Researcher: The target is a Streptococcus deoxyribonuclease, with this sequence: MIYRIGLVQNAINIRAQQAAEAEQARQETARLAAEQQQTRIVYVARNGTADVYWYSMENMPSNTRFDRVVSMTEADAIASGKRHTSKE

The starting nanobody, numbered sequentially along its chain, is: EVQLVESGGGVVQPGGSLRLSCAASGFTFSNSWDAWYRQAAGIERELIASIIGDRPGVYVDSVKGRFTISRDNSENTMYLQMNSLRAEDTGLYYCARLDLRRPNHDYWGQGTLVTVSS

In silico complex, binder last:
Amino acid sequence: MIYRIGLVQNAINIRAQQAAEAEQARQETARLAAEQQQTRIVYVARNGTADVYWYSMENMPSNTRFDRVVSMTEADAIASGKRHTSKE
Amino acid sequence: EVQLVESGGGVVQPGGSLRLSCAASGFTFSNSWDAWYRQAAGIERELIASIIGDRPGVYVDSVKGRFTISRDNSENTMYLQMNSLRAEDTGLYYCARLDLRRPNHDYWGQGTLVTVSS
Repeated sequence: MIYRIGLVQNAINIRAQQAAEAEQARQETARLAAEQQQTRIVYVARNGTADVYWYSMENMPSNTRFDRVVSMTEADAIASGKRHTSKE
Repeated sequence: EVQLVESGGGVVQPGGSLRLSCAASGFTFSNSWDAWYRQAAGIERELIASIIGDRPGVYVDSVKGRFTISRDNSENTMYLQMNSLRAEDTGLYYCARLDLRRPNHDYWGQGTLVTVSS
């Protein structure tokens, strides 16, 4: 029946459209996360030589030399091989 | 506006004691890193002690066991108790406060002179 074939093809088209929309949403989420990394300020101890970065100076250990903490964008920290601390 | 004023410096013999005060105005209790620095003639200003809130003070090795940093939040005042003073402790002592919530917002006092002389 032509009607039955049309229903199967319509279901396939709906699933393809849903998959394309999901991929666009995933790509948009990734794009927004990358933009946040370009603008988000993070903090790095030991004049920027520490391997981890922090989102807030208030979360850093109390024995931190805060006069040796530098700020940078999260993107720059990641490009330097740093990682976000597990302690936030 | 935050203003810091040190006091308590003076002339003292080796082995003596002094208590420095750092009174803050225009800034109520907050998450701040408070510190004492000293500067001897011809030398860069160096950190000697720091404190966050009511947590234990942190010291450089040259003053550990002799100096004690403390903070009185009700008076918005930080202190440095200096015992067993030595000639090499002579210098201009500064207090500083860094707001941990606002980057690049640090405040400095004008300094108080400590002279340890026999």

Modeller: Every structure and binding effect here comes from computation, not experiment.

Researcher: Binder Ile52 rests against target Ser62 and Phe66, while binder Arg102 has no steady partner. Is I52V/R102V likely to make the binder stickier?

Modeller: Yes, it is predicted to be stickier, and becomes the working design. Val52 keeps only target Ser62, and Val102 grazes target Met57. The pose shifts, and binder Arg101 loses its salt bridge to target Glu58. These contacts don't explain the gain.

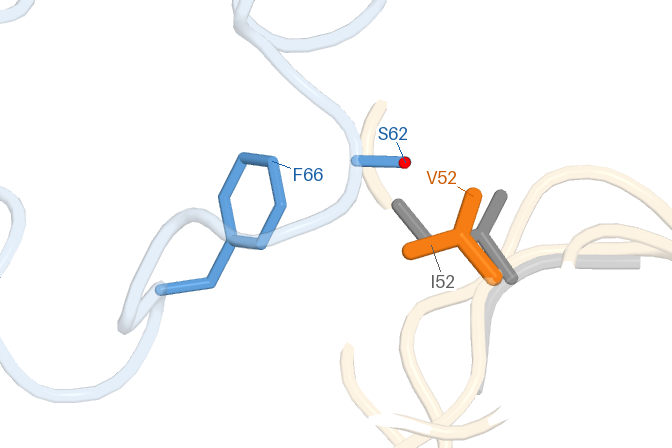
I52V beside target Ser62 and Phe66, with the old side chain gray, the new one orange and target residues blue. The close-ups each come from a single predicted structure, whose polar contacts are dashed; the description keeps to bonds found in a majority of the models.

Researcher: Binder Gly53 has no steady contact, and Val102 grazes target Met57. Does G53N/V102R tend to improve or spoil binding?

Modeller: It spoils predicted binding badly, and no reliable pose emerges. Losing glycine's flexibility or restoring arginine's charge could be responsible, but the pair doesn't separate them.

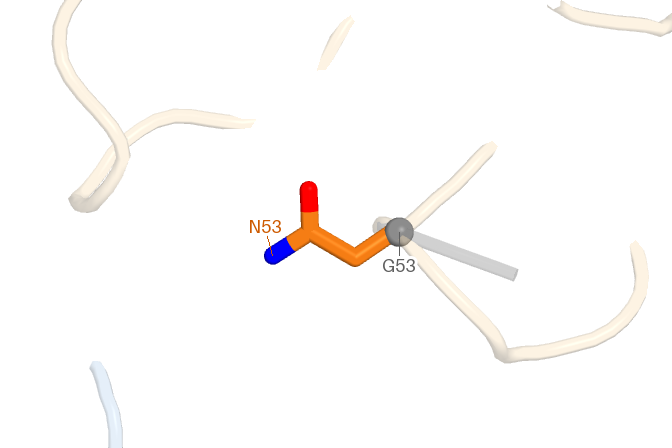
G53N laid onto the working design's pose, with no target residue close enough to draw.

Researcher: Binder Asn31 hydrogen-bonds to target Glu58, and Trp33 lies against target Phe66 and Asp67. Before I order N31K/W33S, does it hurt binding?

Modeller: No, the prediction is essentially neutral, and the working design stays. The binder moves, however: Lys31 makes a backbone hydrogen bond with target Arg40, Ser33 brushes target Ala33, and other contacts form with target Thr29 and Leu32. That different footprint may offset the lost contacts.

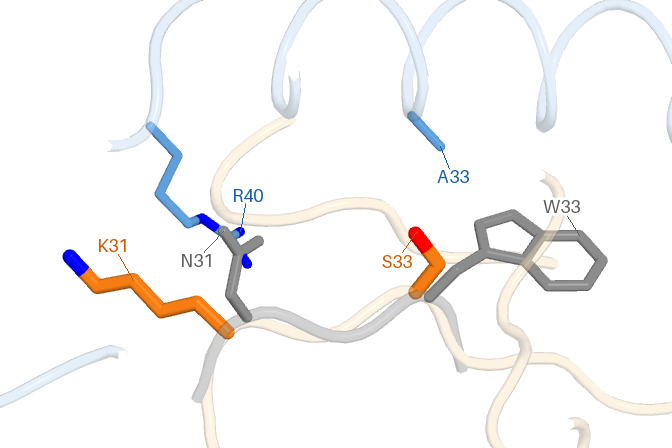
N31K/W33S near target Ala33 and Arg40, with the old binder laid onto the new pose.

Researcher: What verdict would you give W33R/R101M? Binder Trp33 covers target Phe66 and Asp67, and Arg101 leans on target Glu58.

Modeller: Very unfavourable; computed binding falls steeply, with no dependable pose. Arginine may replace the broad indole ring poorly, while methionine removes a positive charge beside an acidic target residue.

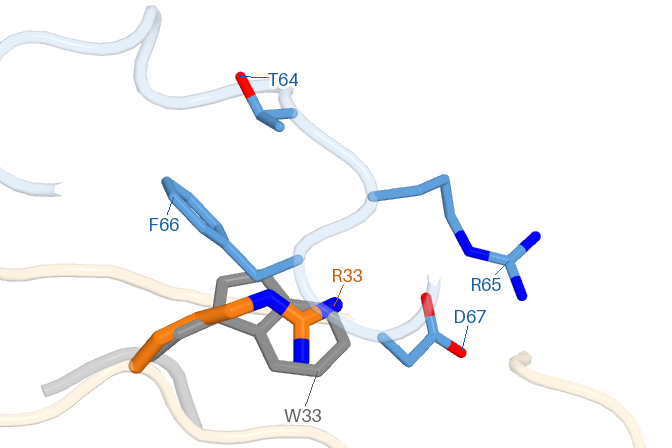
W33R laid onto the working design's pose, near target Thr64, Arg65, Phe66 and Asp67.

Researcher: Binder Arg55 touches target Ser62, and Pro103 sits against target Tyr43. Is R55G/P103G likely to be stickier?

Modeller: No, it is predicted to be far less sticky, and its placement is uncertain. The glycines remove both contacting side chains and probably loosen CDR2 and CDR3, making those loops costlier to order on binding.

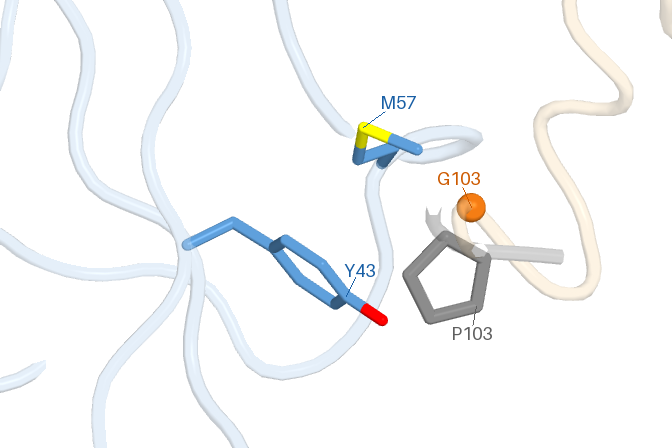
P103G beside target Tyr43 and Met57.

Researcher: Binder Arg55 meets target Ser62, and Leu98 meets target Phe66. Does R55V/L98M improve or spoil things?

Modeller: It spoils modelled binding. Val55 lies against target Leu32 instead, binder Val52 reaches target Ala33, and Met98 has no steady partner. The new contacts apparently don't repay what is lost at target Ser62 and Phe66.

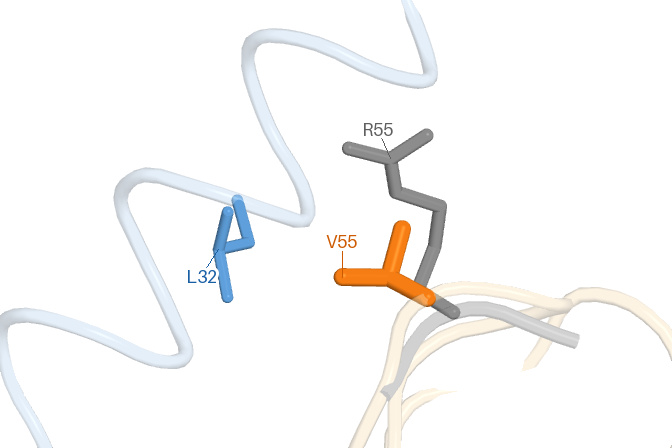
R55V near target Leu32, with the old binder laid onto the new pose.

Researcher: W33H/R55K replaces the binder's ring on target Phe66 and Asp67 and its arginine on target Ser62. Before it goes on the order sheet, does it hurt?

Modeller: No, predicted binding is about level, though the variant isn't carried forward. In a shifted pose, His33 meets target Ala33, Lys55 skims target Gln36, and binder Glu46 reaches target Ala22. A tie on another surface doesn't show that histidine can do tryptophan's job.

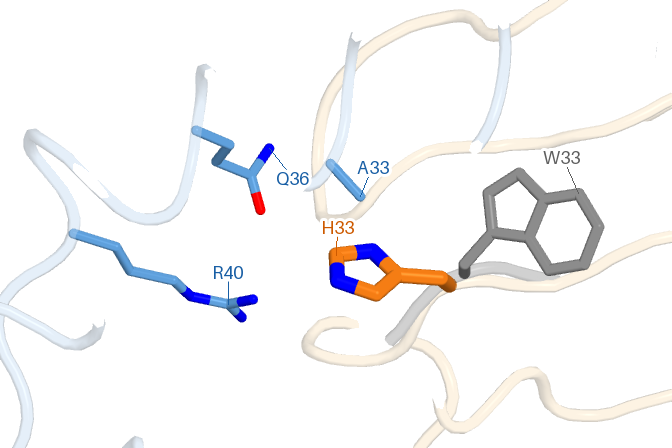
W33H near target Ala33, Gln36 and Arg40, with the old binder laid onto the new pose.

Researcher: Binder Leu100 nestles against target Met57 and Phe66, and Val102 just reaches that methionine. Your verdict on L100T/V102I?

Modeller: Strongly unfavourable; expected binding drops a long way, and no pose is trustworthy. Threonine is shorter and more polar than leucine, so it may suit those hydrophobic partners poorly, although Ile102 could contribute.

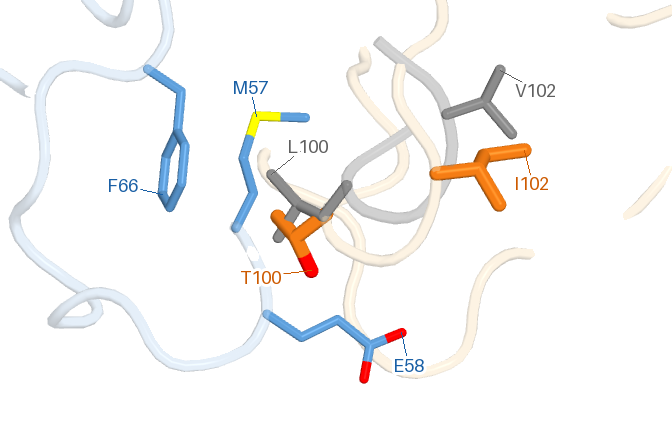
L100T/V102I beside target Met57, Glu58 and Phe66.

Researcher: Binder Val52 contacts target Ser62, and Val102 brushes target Met57. Is V52I/V102Y likely to add stickiness?

Modeller: No, the variant is predicted to be less sticky, with no settled pose. Isoleucine fits at 52 in the starting design, which casts suspicion on the bulky tyrosine without proving it responsible.

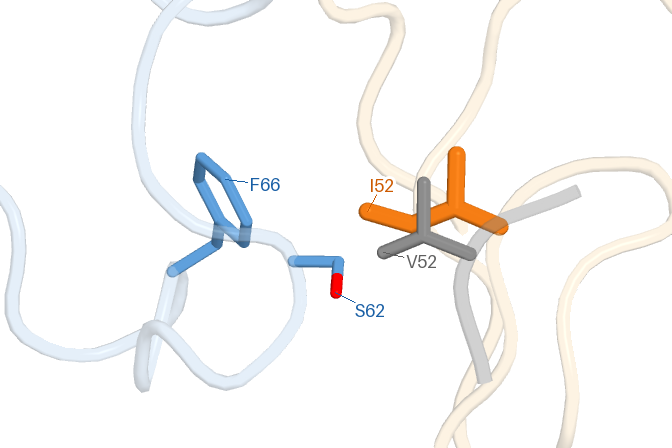
V52I beside target Ser62 and Phe66.

Researcher: Binder Val58 rests on target Asn63, while binder His105 has no consistent contact. Would V58S/H105E tend to improve binding or spoil it?

Modeller: It tends to spoil it in the prediction, and the binder can't be placed reliably. Serine may offer too little packing surface; the contacts say nothing about the added negative charge.

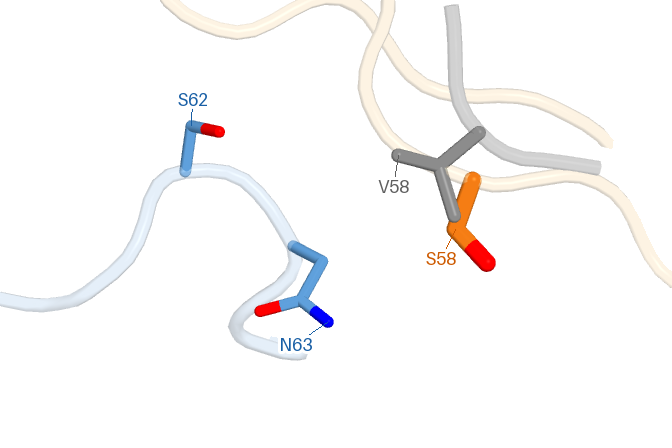
V58S laid onto the working design's pose, near target Ser62 and Asn63.

Researcher: Binder Asn31 hydrogen-bonds to target Glu58, and Leu100 touches target Met57 and Phe66. Before I order N31R/L100Y, does binding suffer?

Modeller: Yes, predicted binding suffers greatly, and no convincing pose remains. Arginine near glutamate sounds attractive, but both replacements are larger and may crowd this patch.

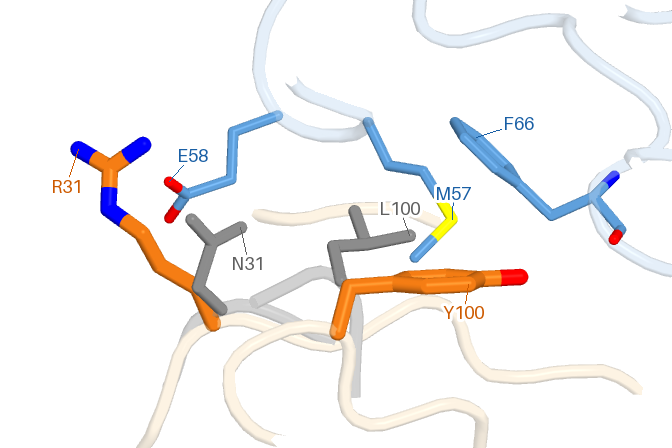
N31R/L100Y laid onto the working design's pose, near target Met57, Glu58 and Phe66.

Researcher: And your verdict on N31Y/L100W, replacing those same partners of target Glu58, Met57 and Phe66?

Modeller: Unfavourable; computed binding goes down sharply, again without a reliable pose. Tryptophan is hydrophobic like leucine, so size or shape may be the trouble, at either edited position.

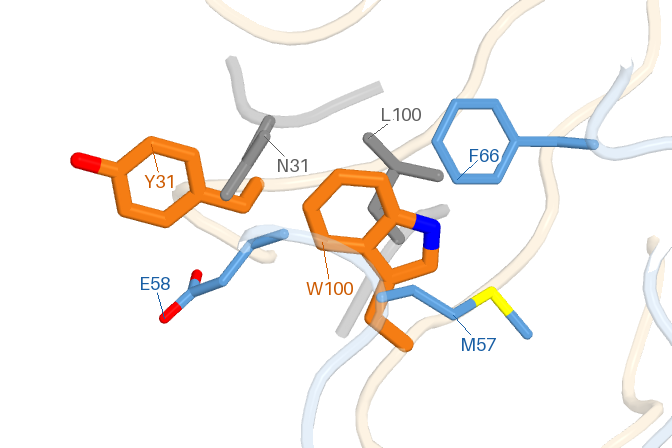
N31Y/L100W beside target Met57, Glu58 and Phe66.

Researcher: Binder Asn31 bonds to target Glu58, and Leu98 leans on target Phe66. Is N31S/L98Y likely to make the binder stickier?

Modeller: Yes, it is modelled as stickier, and both edits enter the working design. The pose shifts, with Ser31 keeping the hydrogen bond to target Glu58 and Tyr98 touching target Asp67 as well as Phe66. Serine preserves a compact donor, while tyrosine's ring and polar tip plausibly suit adjoining aromatic and acidic residues. Neither edit can take sole credit.

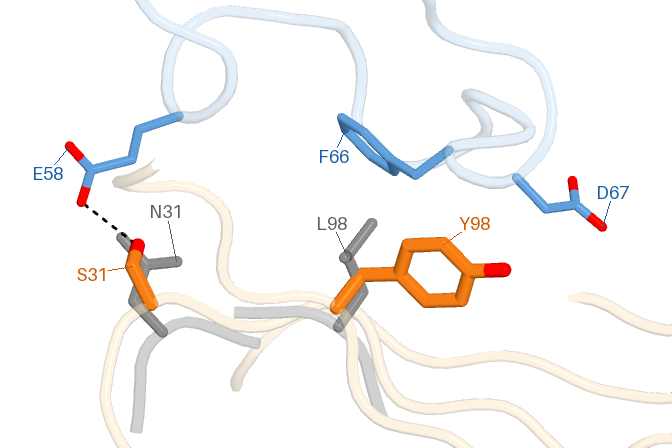
N31S/L98Y beside target Glu58, Phe66 and Asp67.

Researcher: Binder Arg101 now only skims target Met57 and Glu58, and Asn104 grazes target Ser71. Does R101K/N104P improve or spoil binding?

Modeller: It spoils predicted binding. Lys101 rests on target Glu58 and Pro104 on target Met57, but binder Pro103 leaves target Tyr43. Consecutive prolines may bend CDR3 away from that ring.

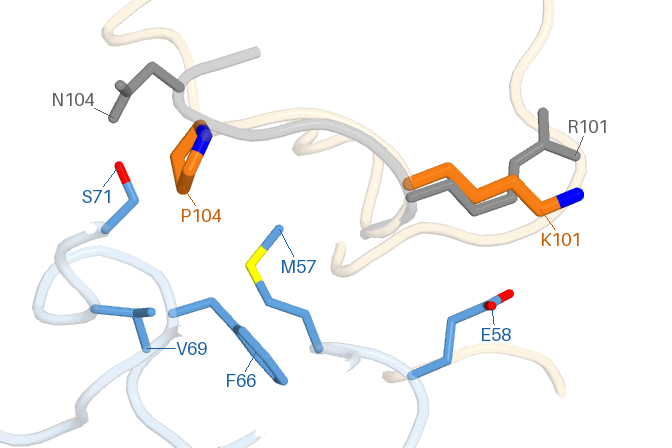
R101K/N104P near target Met57, Glu58, Phe66, Val69 and Ser71.

Researcher: Binder Asn104 lightly touches target Ser71, and binder Asp106 has no steady partner. Before I order N104P/D106I, does it hurt?

Modeller: Yes, modelled binding suffers severely. Pro104 contacts target Tyr43, Met57 and Ser71, and binder Trp33 gains a hydrogen bond to the backbone of target Thr64. Yet Ile106 finds no partner, and binder Pro103 again loses target Tyr43. Both Pro104 variants share that loss, suggesting that loop shape matters more than added contacts.

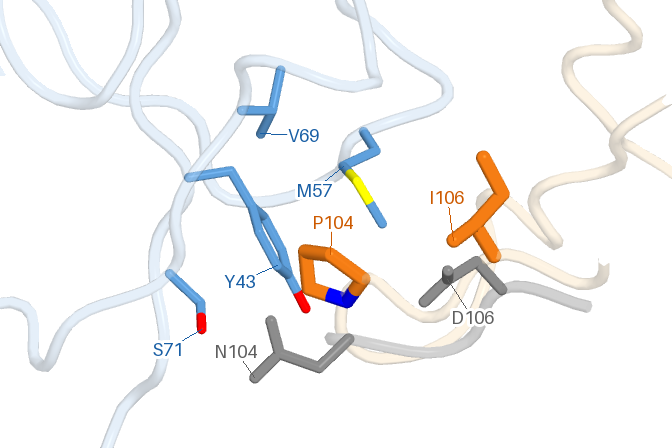
N104P/D106I near target Tyr43, Met57, Val69 and Ser71.

Researcher: Binder Ser31 hydrogen-bonds to target Glu58, and Trp33 covers target Phe66 and Asp67. What verdict does S31H/W33V get?

Modeller: Very unfavourable; expected binding plunges, and the pose is unresolved. Valine probably can't span the surface tryptophan covers, and histidine may not reproduce serine's bonding geometry.

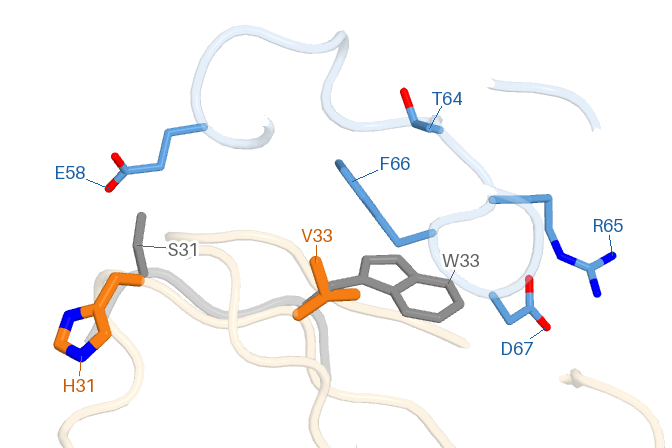
S31H/W33V laid onto the working design's pose, near target Glu58, Thr64, Arg65, Phe66 and Asp67.

Researcher: Binder Val52 touches target Ser62, and binder Gly53 has no lasting contact. Is V52M/G53N likely to be stickier?

Modeller: Yes, it is predicted to be stickier, and becomes the working design. Met52 reaches target Glu58, Ser62 and Phe66, while Asn53 has no steady partner. Methionine's long, flexible chain may fill the space between them, though its effect isn't isolated. G53N also appears in the unfavourable pairing with V102R, so a losing pair needn't condemn both edits.

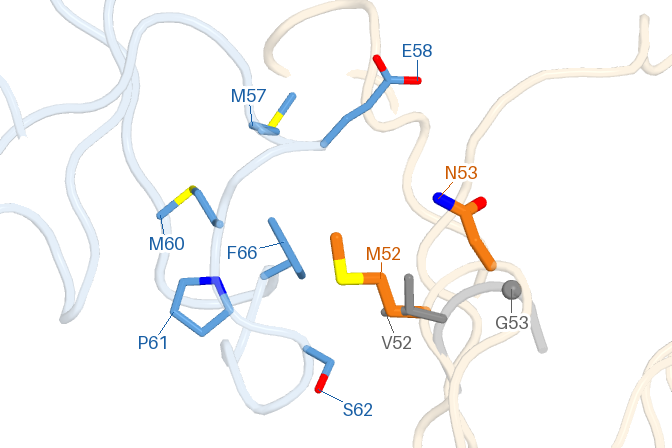
V52M/G53N near target Met57, Glu58, Met60, Pro61, Ser62 and Phe66.

Researcher: Binder Met52 spans target Glu58, Ser62 and Phe66, and Arg55 touches that serine too. Does M52L/R55L tend to improve or spoil binding?

Modeller: It tends to spoil computed binding. Leu52 keeps target Ser62 and Phe66 but misses Glu58, Leu55 only grazes the serine, and binder Val58 leaves target Asn63. Binder Pro103 gains target Ile41, and Asn104 hydrogen-bonds to target Ser71, but that apparently doesn't compensate for CDR2's shorter reach.

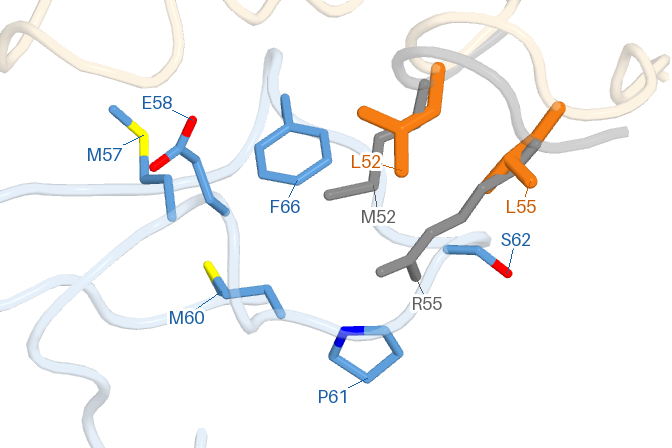
M52L/R55L near target Met57, Glu58, Met60, Pro61, Ser62 and Phe66.

Researcher: Binder Trp33 now lies across target Arg65, Phe66 and Asp67, with Pro103 on target Tyr43. Before I order W33A/P103I, does it hurt?

Modeller: Yes, predicted binding suffers heavily. Ile103 touches target Tyr43, Met57, Val69 and Val70, and gains elsewhere include a salt bridge from binder Glu44 to target Arg68. However, Ala33 keeps only target Phe66, binder Tyr37 loses its hydrogen bond and packing with target Asp67, and Arg55 leaves target Ser62. Losing the large ring, proline's rigidity or both probably outweighs the gains.

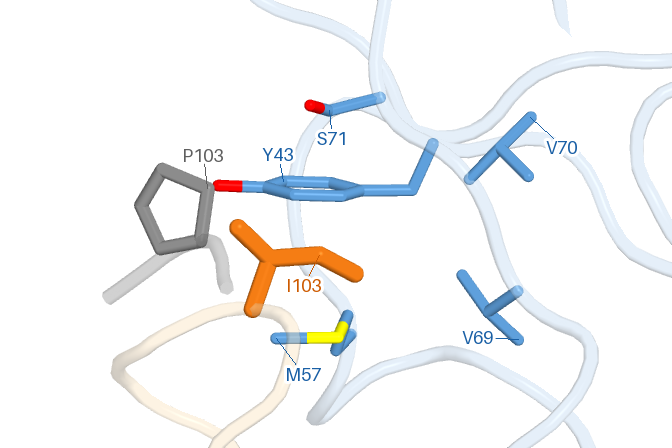
P103I beside target Tyr43, Met57, Val69, Val70 and Ser71.

Researcher: Which design comes out best overall?

Modeller: The working design carrying N31S/I52M/G53N/L98Y/R102V relative to the start. It is predicted to bind far better than the starting nanobody, with moderate confidence in the modelled interface. Its sequence is: EVQLVESGGGVVQPGGSLRLSCAASGFTFSSSWDAWYRQAAGIERELIASIMNDRPGVYVDSVKGRFTISRDNSENTMYLQMNSLRAEDTGLYYCARYDLRVPNHDYWGQGTLVTVSS

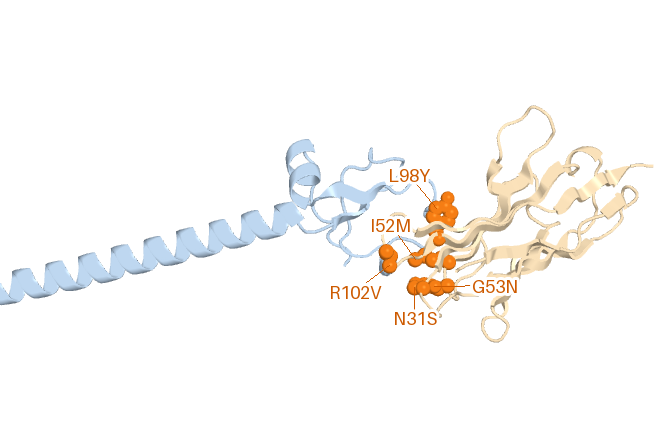
The whole final complex, with the target pale blue, the binder pale orange and side chains that differ from the start as orange spheres.

Researcher: So what does this target want from a binder?

Modeller: The predictions favour aromatic and hydrophobic side chains around Phe66 in the target's loop: binder Trp33, Tyr98, Leu100 and a long, flexible Met52. Polar partners flank that cluster. Target Glu58 takes a hydrogen bond from the small Ser31 and a salt bridge from Arg101, present again in the final design, while target Asp67 takes a hydrogen bond from framework Tyr37. Binder Arg55, Val58 and Leu47 rest on target Ser62, Asn63 and Arg65 respectively, and Pro103 lies against target Tyr43.

The predictions disfavour variants with threonine or large aromatics at binder position 100, proline at 104, an uncharged replacement for Arg55, or glycine or isoleucine in place of Pro103. Replacing Trp33 at best ties, and then in a different pose. Because the edits all come in pairs, these preferences are inferences, but they favour extending the cluster around target Phe66 over trading established contacts for new ones.